User: My target is the energy transducer TonB from Pseudoalteromonas xiamenensis: MKTTLLIAPILLTMTACNTINSKKVALDYIDLSKQEQQNQLEQYWTLKKNIPPVYPVSAAANGKSGCVDVVFGINPEGKMEGYSIRSSYPKGVFDDAAVIAVSKWRWDPTQDNVAKKPVLTSVRLDFMLLKDANDAQFLANCPMAHS

My starting nanobody is: EVQLVESGGGLVQPGGSLRLSCAASGRTLSNYSMAWFRQAPGQEREFVAGINWSGRIRLYADSVRGRFTNSRDNSKNTLYLQMNSLRAEDTAVYYCAAGWGDDSWNFPSESYYDYWGQGTLVTVSS

How does it sit?

Model: Every structure and outcome here is computed rather than measured. Numbering is sequential along each chain.

In the binder's CDR2, Arg56 and Arg58 hydrogen-bond backbone to backbone with the target strand spanning Leu27 to Tyr29. In CDR3, Trp105 lies against a largely hydrophobic target patch: Tyr29, Phe72, Gly73, Gly82, Tyr83 and Leu120.

User: A colleague asks whether the binder mutations Arg58Thr+Trp105Leu weaken or strengthen binding. Your opinion?

Model: Arg58 forms a salt bridge with target Asp28, and Trp105 covers the patch. Predicted binding is much weaker, with no reliable placement. Losing the charge, the broad ring or both could be responsible.

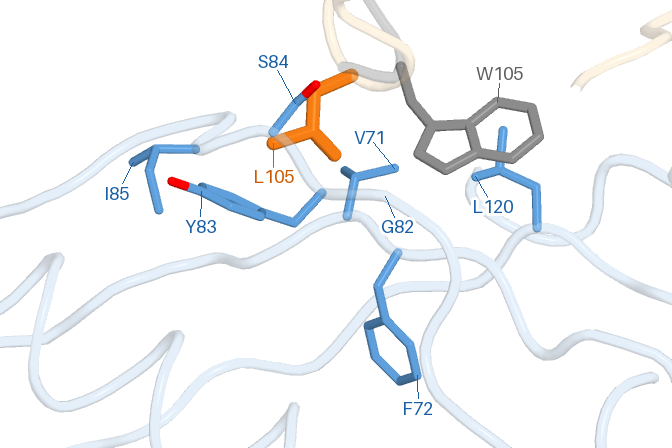
Trp105Leu on the earlier pose near target Phe72 and Tyr83, with the old side chain gray, the new orange and target residues blue. Only one of the repeated predictions is pictured each time, with dashes for its possible hydrogen bonds; the text goes by what most predictions agree on, which may be fewer bonds.

User: Should Arg56Trp+Trp105Arg go into affinity maturation?

Model: Arg56 pairs with target Leu27 through its backbone, while Trp105 rests on the patch. No, the pair seems to undermine predicted binding severely, leaving the pose uncertain. Charged arginine probably suits that patch poorly.

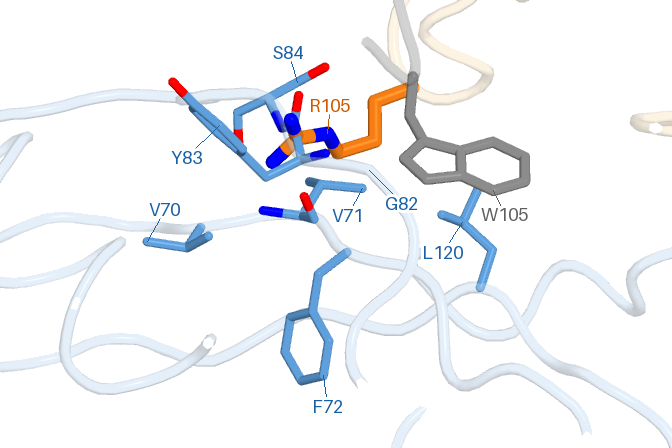
Trp105Arg on the earlier pose, near target Val71, Phe72 and Tyr83.

User: Evaluate the effect of Arg58Tyr+Asp103Tyr on affinity.

Model: Arg58 contacts target Ala26 and Asp28; Asp103 grazes target Gly82 and Tyr83. Predicted affinity falls sharply, and no dependable complex emerges. Tyrosine cannot replace arginine's salt bridge, which may contribute.

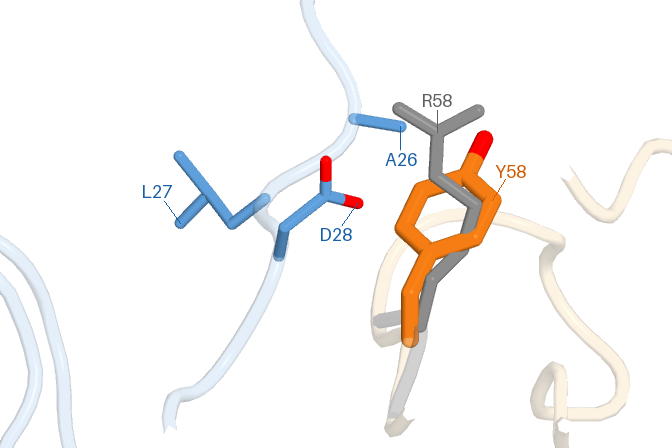
Arg58Tyr on the earlier pose, beside target Ala26, Leu27 and Asp28.

User: Does Ile57Thr+Asp103Trp count as a gain or a loss of binding?

Model: Ile57 leans on target Tyr29, and Asp103 skims the patch. It is a large predicted loss, without a trustworthy pose. Threonine offers less hydrophobic surface, and tryptophan may be too bulky here.

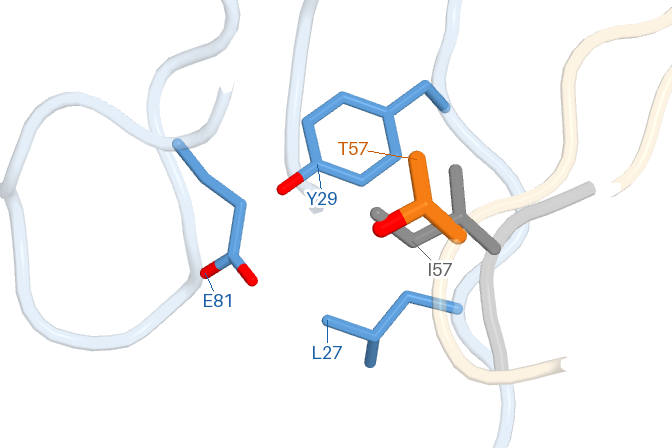
Ile57Thr beside target Leu27, Tyr29 and Glu81.

User: Is complex formation favored or disfavored by Ile57Thr+Trp105Glu?

Model: Both original residues touch target Tyr29. Formation is strongly disfavored in the prediction, with the placement unresolved. Burying glutamate against a hydrophobic surface is probably costly, though its effect is not isolated.

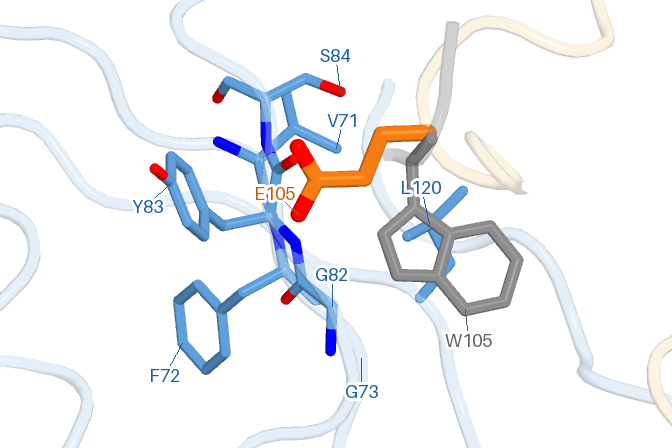
Trp105Glu on the earlier pose, near target Phe72, Tyr83 and Leu120.

User: My colleague wonders how Arg58Lys+Trp105Val compares with the current lead.

Model: That is still the starting design, with Arg58 on target Asp28 and Trp105 on the patch. This candidate is predicted to bind far more poorly and has no clear pose. Lysine keeps the charge, so charge there apparently isn't enough when the ring is also removed.

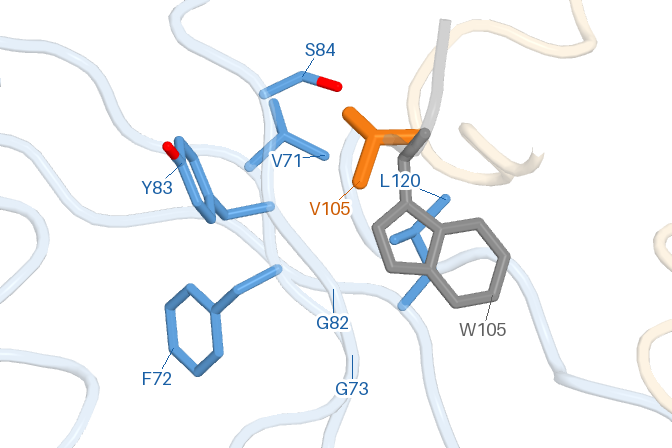
Trp105Val on the earlier pose, near target Phe72, Gly73 and Tyr83.

User: Does Asp103Leu+Pro108Arg belong in a maturation round?

Model: Asp103 only brushes target Gly82 and Tyr83, and Pro108 has no steady contact. Yes, predicted binding rises greatly, making this the current lead.

The pose shifts. Leu103 settles against target Tyr83 and Leu120, its backbone hydrogen-bonding to target Ser84. Arg108 forms a salt bridge with target Asp31, despite the like charge of target Lys34 nearby. Binder Trp105 leaves target Tyr29 and Gly73 and meets target Arg86. A hydrophobic anchor and a new charge pair plausibly both help.

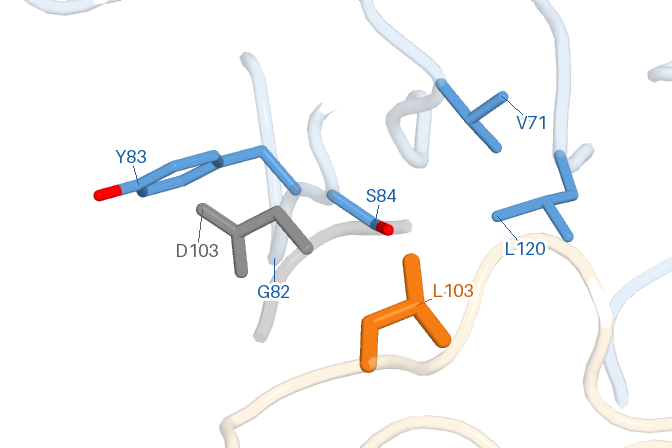
Asp103Leu, with the old binder on the new pose, near target Tyr83, Ser84 and Leu120.

User: Does Ser104Asn+Phe107Ala gain or lose binding?

Model: Ser104 lightly touches target Ser84, and Phe107 now rests against target Asp31. The candidate loses heavily in predicted binding and cannot be placed reliably. Removing the phenyl ring may cost packing or loop support.

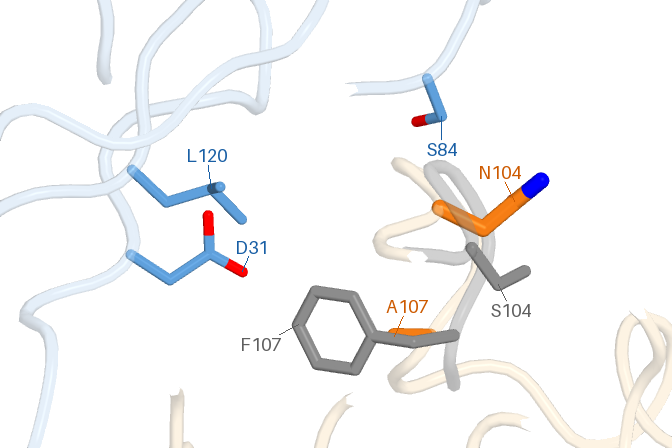
Ser104Asn+Phe107Ala near target Asp31, Ser84 and Leu120.

User: Does Trp105Tyr+Asn106Asp favor or disfavor the complex?

Model: Trp105 now contacts target Val71, Ser84 and Arg86, while Asn106 has no lasting partner. The prediction favors it, and it becomes the current lead.

Tyr105 stays on target Val71 and Arg86, and Asp106 just reaches target Lys34. Binder Ile57 gains target Leu120, and binder Asp102 hydrogen-bonds to the backbone of target Tyr83. A smaller ring seems sufficient in this pose, and the added negative charge may complement the lysine.

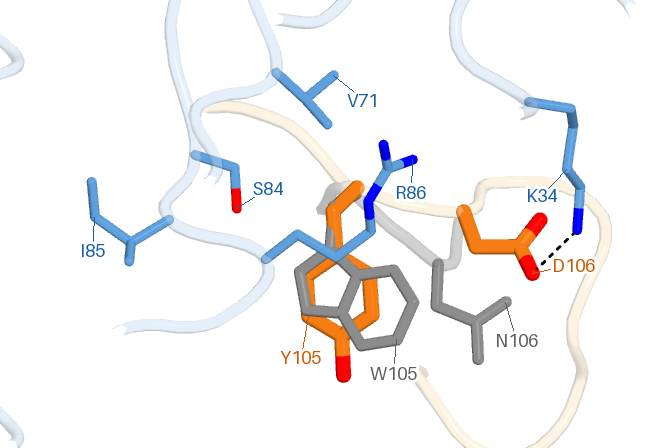
Trp105Tyr+Asn106Asp near target Lys34, Val71 and Arg86.

User: What does Arg58Tyr+Tyr105Phe do to affinity?

Model: Arg58 still pairs with target Asp28, and Tyr105 lies against target Val71 and Arg86. Computed affinity drops steeply, with no convincing pose. The salt bridge is again a suspect, although the missing hydroxyl at binder position 105 could matter too.

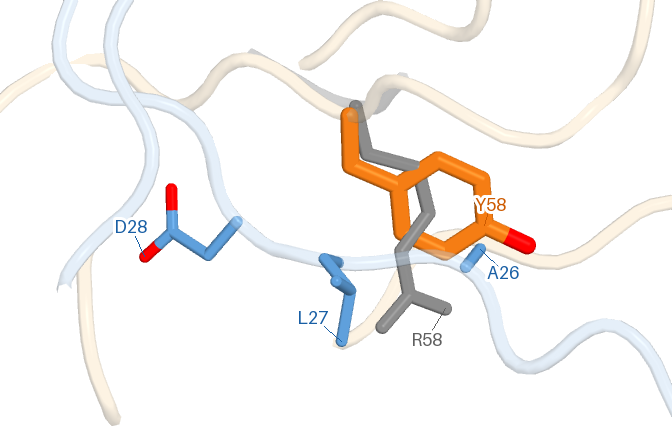
Arg58Tyr beside target Ala26, Leu27 and Asp28.

User: What should I tell my colleague about Leu103Ser+Tyr105Val: stronger or weaker?

Model: Leu103 nestles among target Val71, Phe72, Tyr83 and Leu120; Tyr105 touches target Val71 and Arg86. Expect much weaker binding. Ser103 merely grazes target Ser84, while Val105 moves onto much of leucine's former site. Valine apparently cannot do the work of two larger side chains.

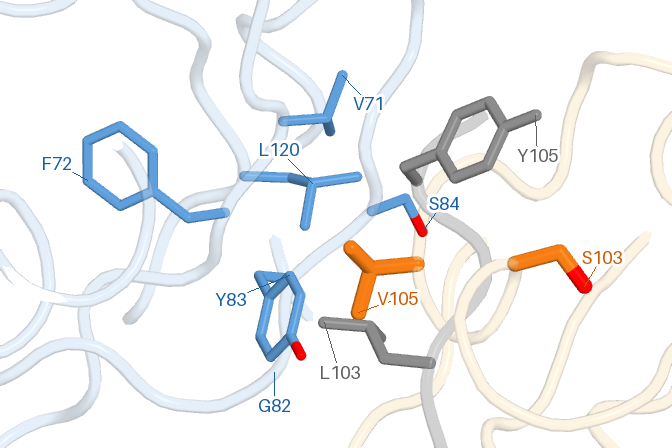
Leu103Ser+Tyr105Val, with the old binder on the new pose, near target Val71, Tyr83 and Leu120.

User: Should Gly55His+Leu103Phe enter maturation?

Model: Gly55 skims target Ala26, and Leu103 occupies the patch. No, modelled binding suffers badly. His55 gains a backbone hydrogen bond with target Ala26, but Phe103 loses the packing and keeps only its backbone bond to target Ser84. This suggests that shape matters alongside hydrophobicity.

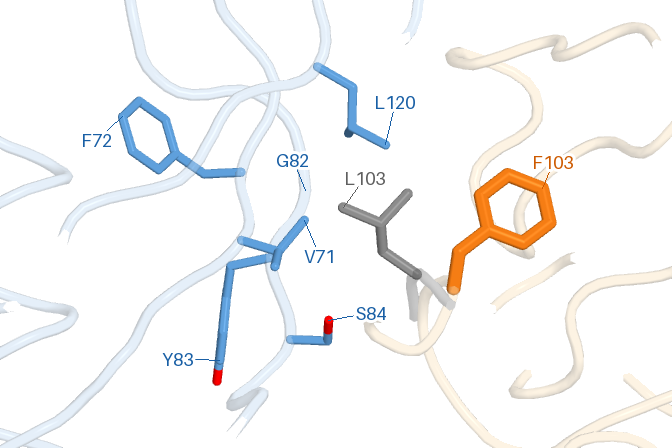
Leu103Phe near target Val71, Tyr83, Ser84 and Leu120.

User: Assess the effect of Thr28Ser+Ser54Asp on affinity.

Model: Neither binder residue, Thr28 in CDR1 or Ser54 in CDR2, touches the target consistently. Predicted affinity increases, so this becomes the current lead. The replacements make no steady contact either. Binder Leu103 adds target Gly82, while binder Asp102 loses its bond to target Tyr83. These contacts do not explain the gain.

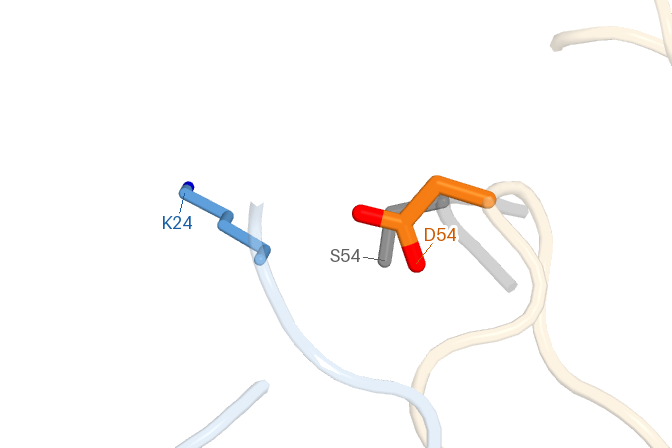
Ser54Asp shown with target Lys24.

User: Is Arg56Asp+Arg108Asn a gain or a loss?

Model: Arg56 now forms a salt bridge with target Glu81, close to target Lys24, and Arg108 forms one with target Asp31. It is a major predicted loss, with no settled pose. Both bridges are presumably forfeited, and Asp56 may repel target Glu81.

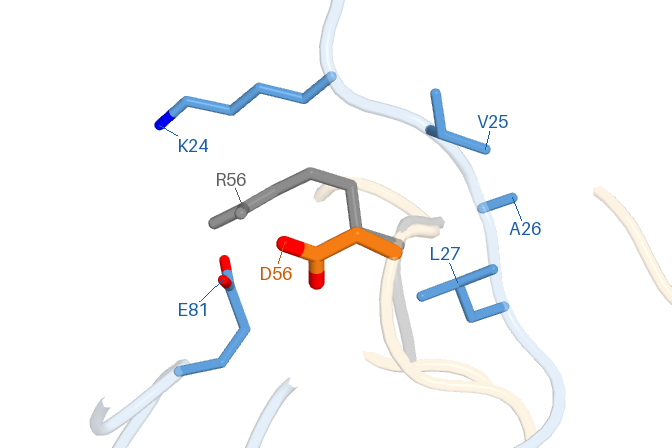
Arg56Asp on the earlier pose, near target Lys24, Leu27 and Glu81.

User: Is the complex favored or disfavored by Arg58Tyr+Asp106Met?

Model: In the current lead, Arg58 and Asp106 form salt bridges with target Asp28 and Lys34, respectively. The complex is predicted to be strongly disfavored, and its geometry is uncertain. Neutral replacements support neither charge pair, which is the likely cause.

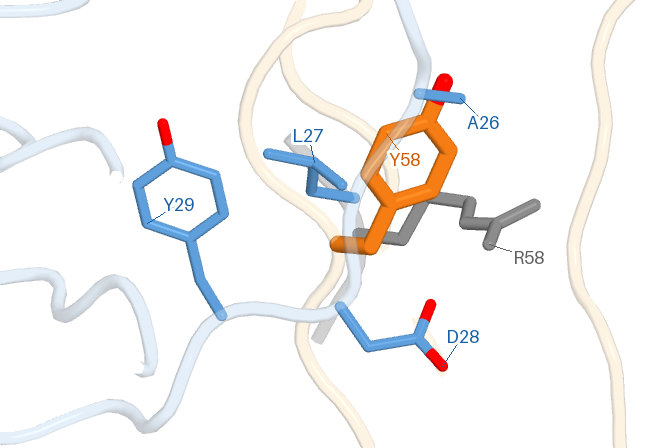
Arg58Tyr on the earlier pose, beside target Ala26, Asp28 and Tyr29.

User: Which design is best overall, and what does this target want?

Model: The best carries Thr28Ser+Ser54Asp+Asp103Leu+Trp105Tyr+Asn106Asp+Pro108Arg. It is predicted to bind far better than the start, with a confidently modelled interface.

Its sequence is: EVQLVESGGGLVQPGGSLRLSCAASGRSLSNYSMAWFRQAPGQEREFVAGINWDGRIRLYADSVRGRFTNSRDNSKNTLYLQMNSLRAEDTAVYYCAAGWGDLSYDFRSESYYDYWGQGTLVTVSS

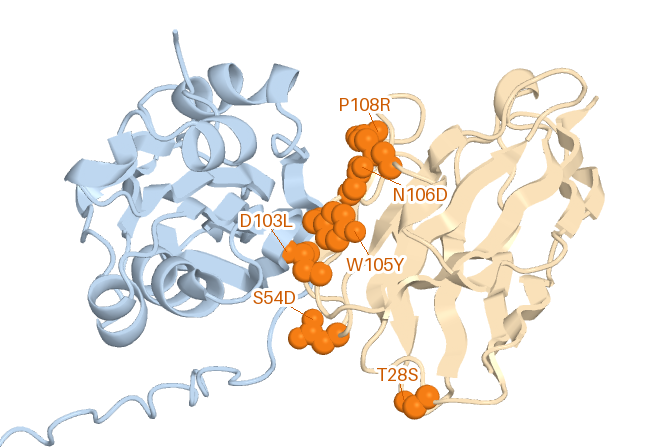
The final complex, with the target pale blue, the binder pale orange and side chains differing from the start as orange spheres.

The predictions favor a CDR2 that pairs its backbone with the target strand from Leu27 to Tyr29, with hydrophobic binder Ile57 and Leu59 against target Tyr29. In CDR3, they favor leucine at 103 on target Val71, Gly82, Tyr83 and Leu120, tyrosine at 105 against target Val71 and Arg86, and phenylalanine at 107 on target Leu120. Complementary charges surround this core: binder Arg56, Arg58, Asp106 and Arg108 meet target Glu81, Asp28, Lys34 and Asp31, respectively.

They disfavor candidates that replace those charged residues, put serine or an aromatic ring at binder position 103, remove the ring at 105 or 107, or put threonine at 57. Every candidate changes two positions together, so each preference remains an inference.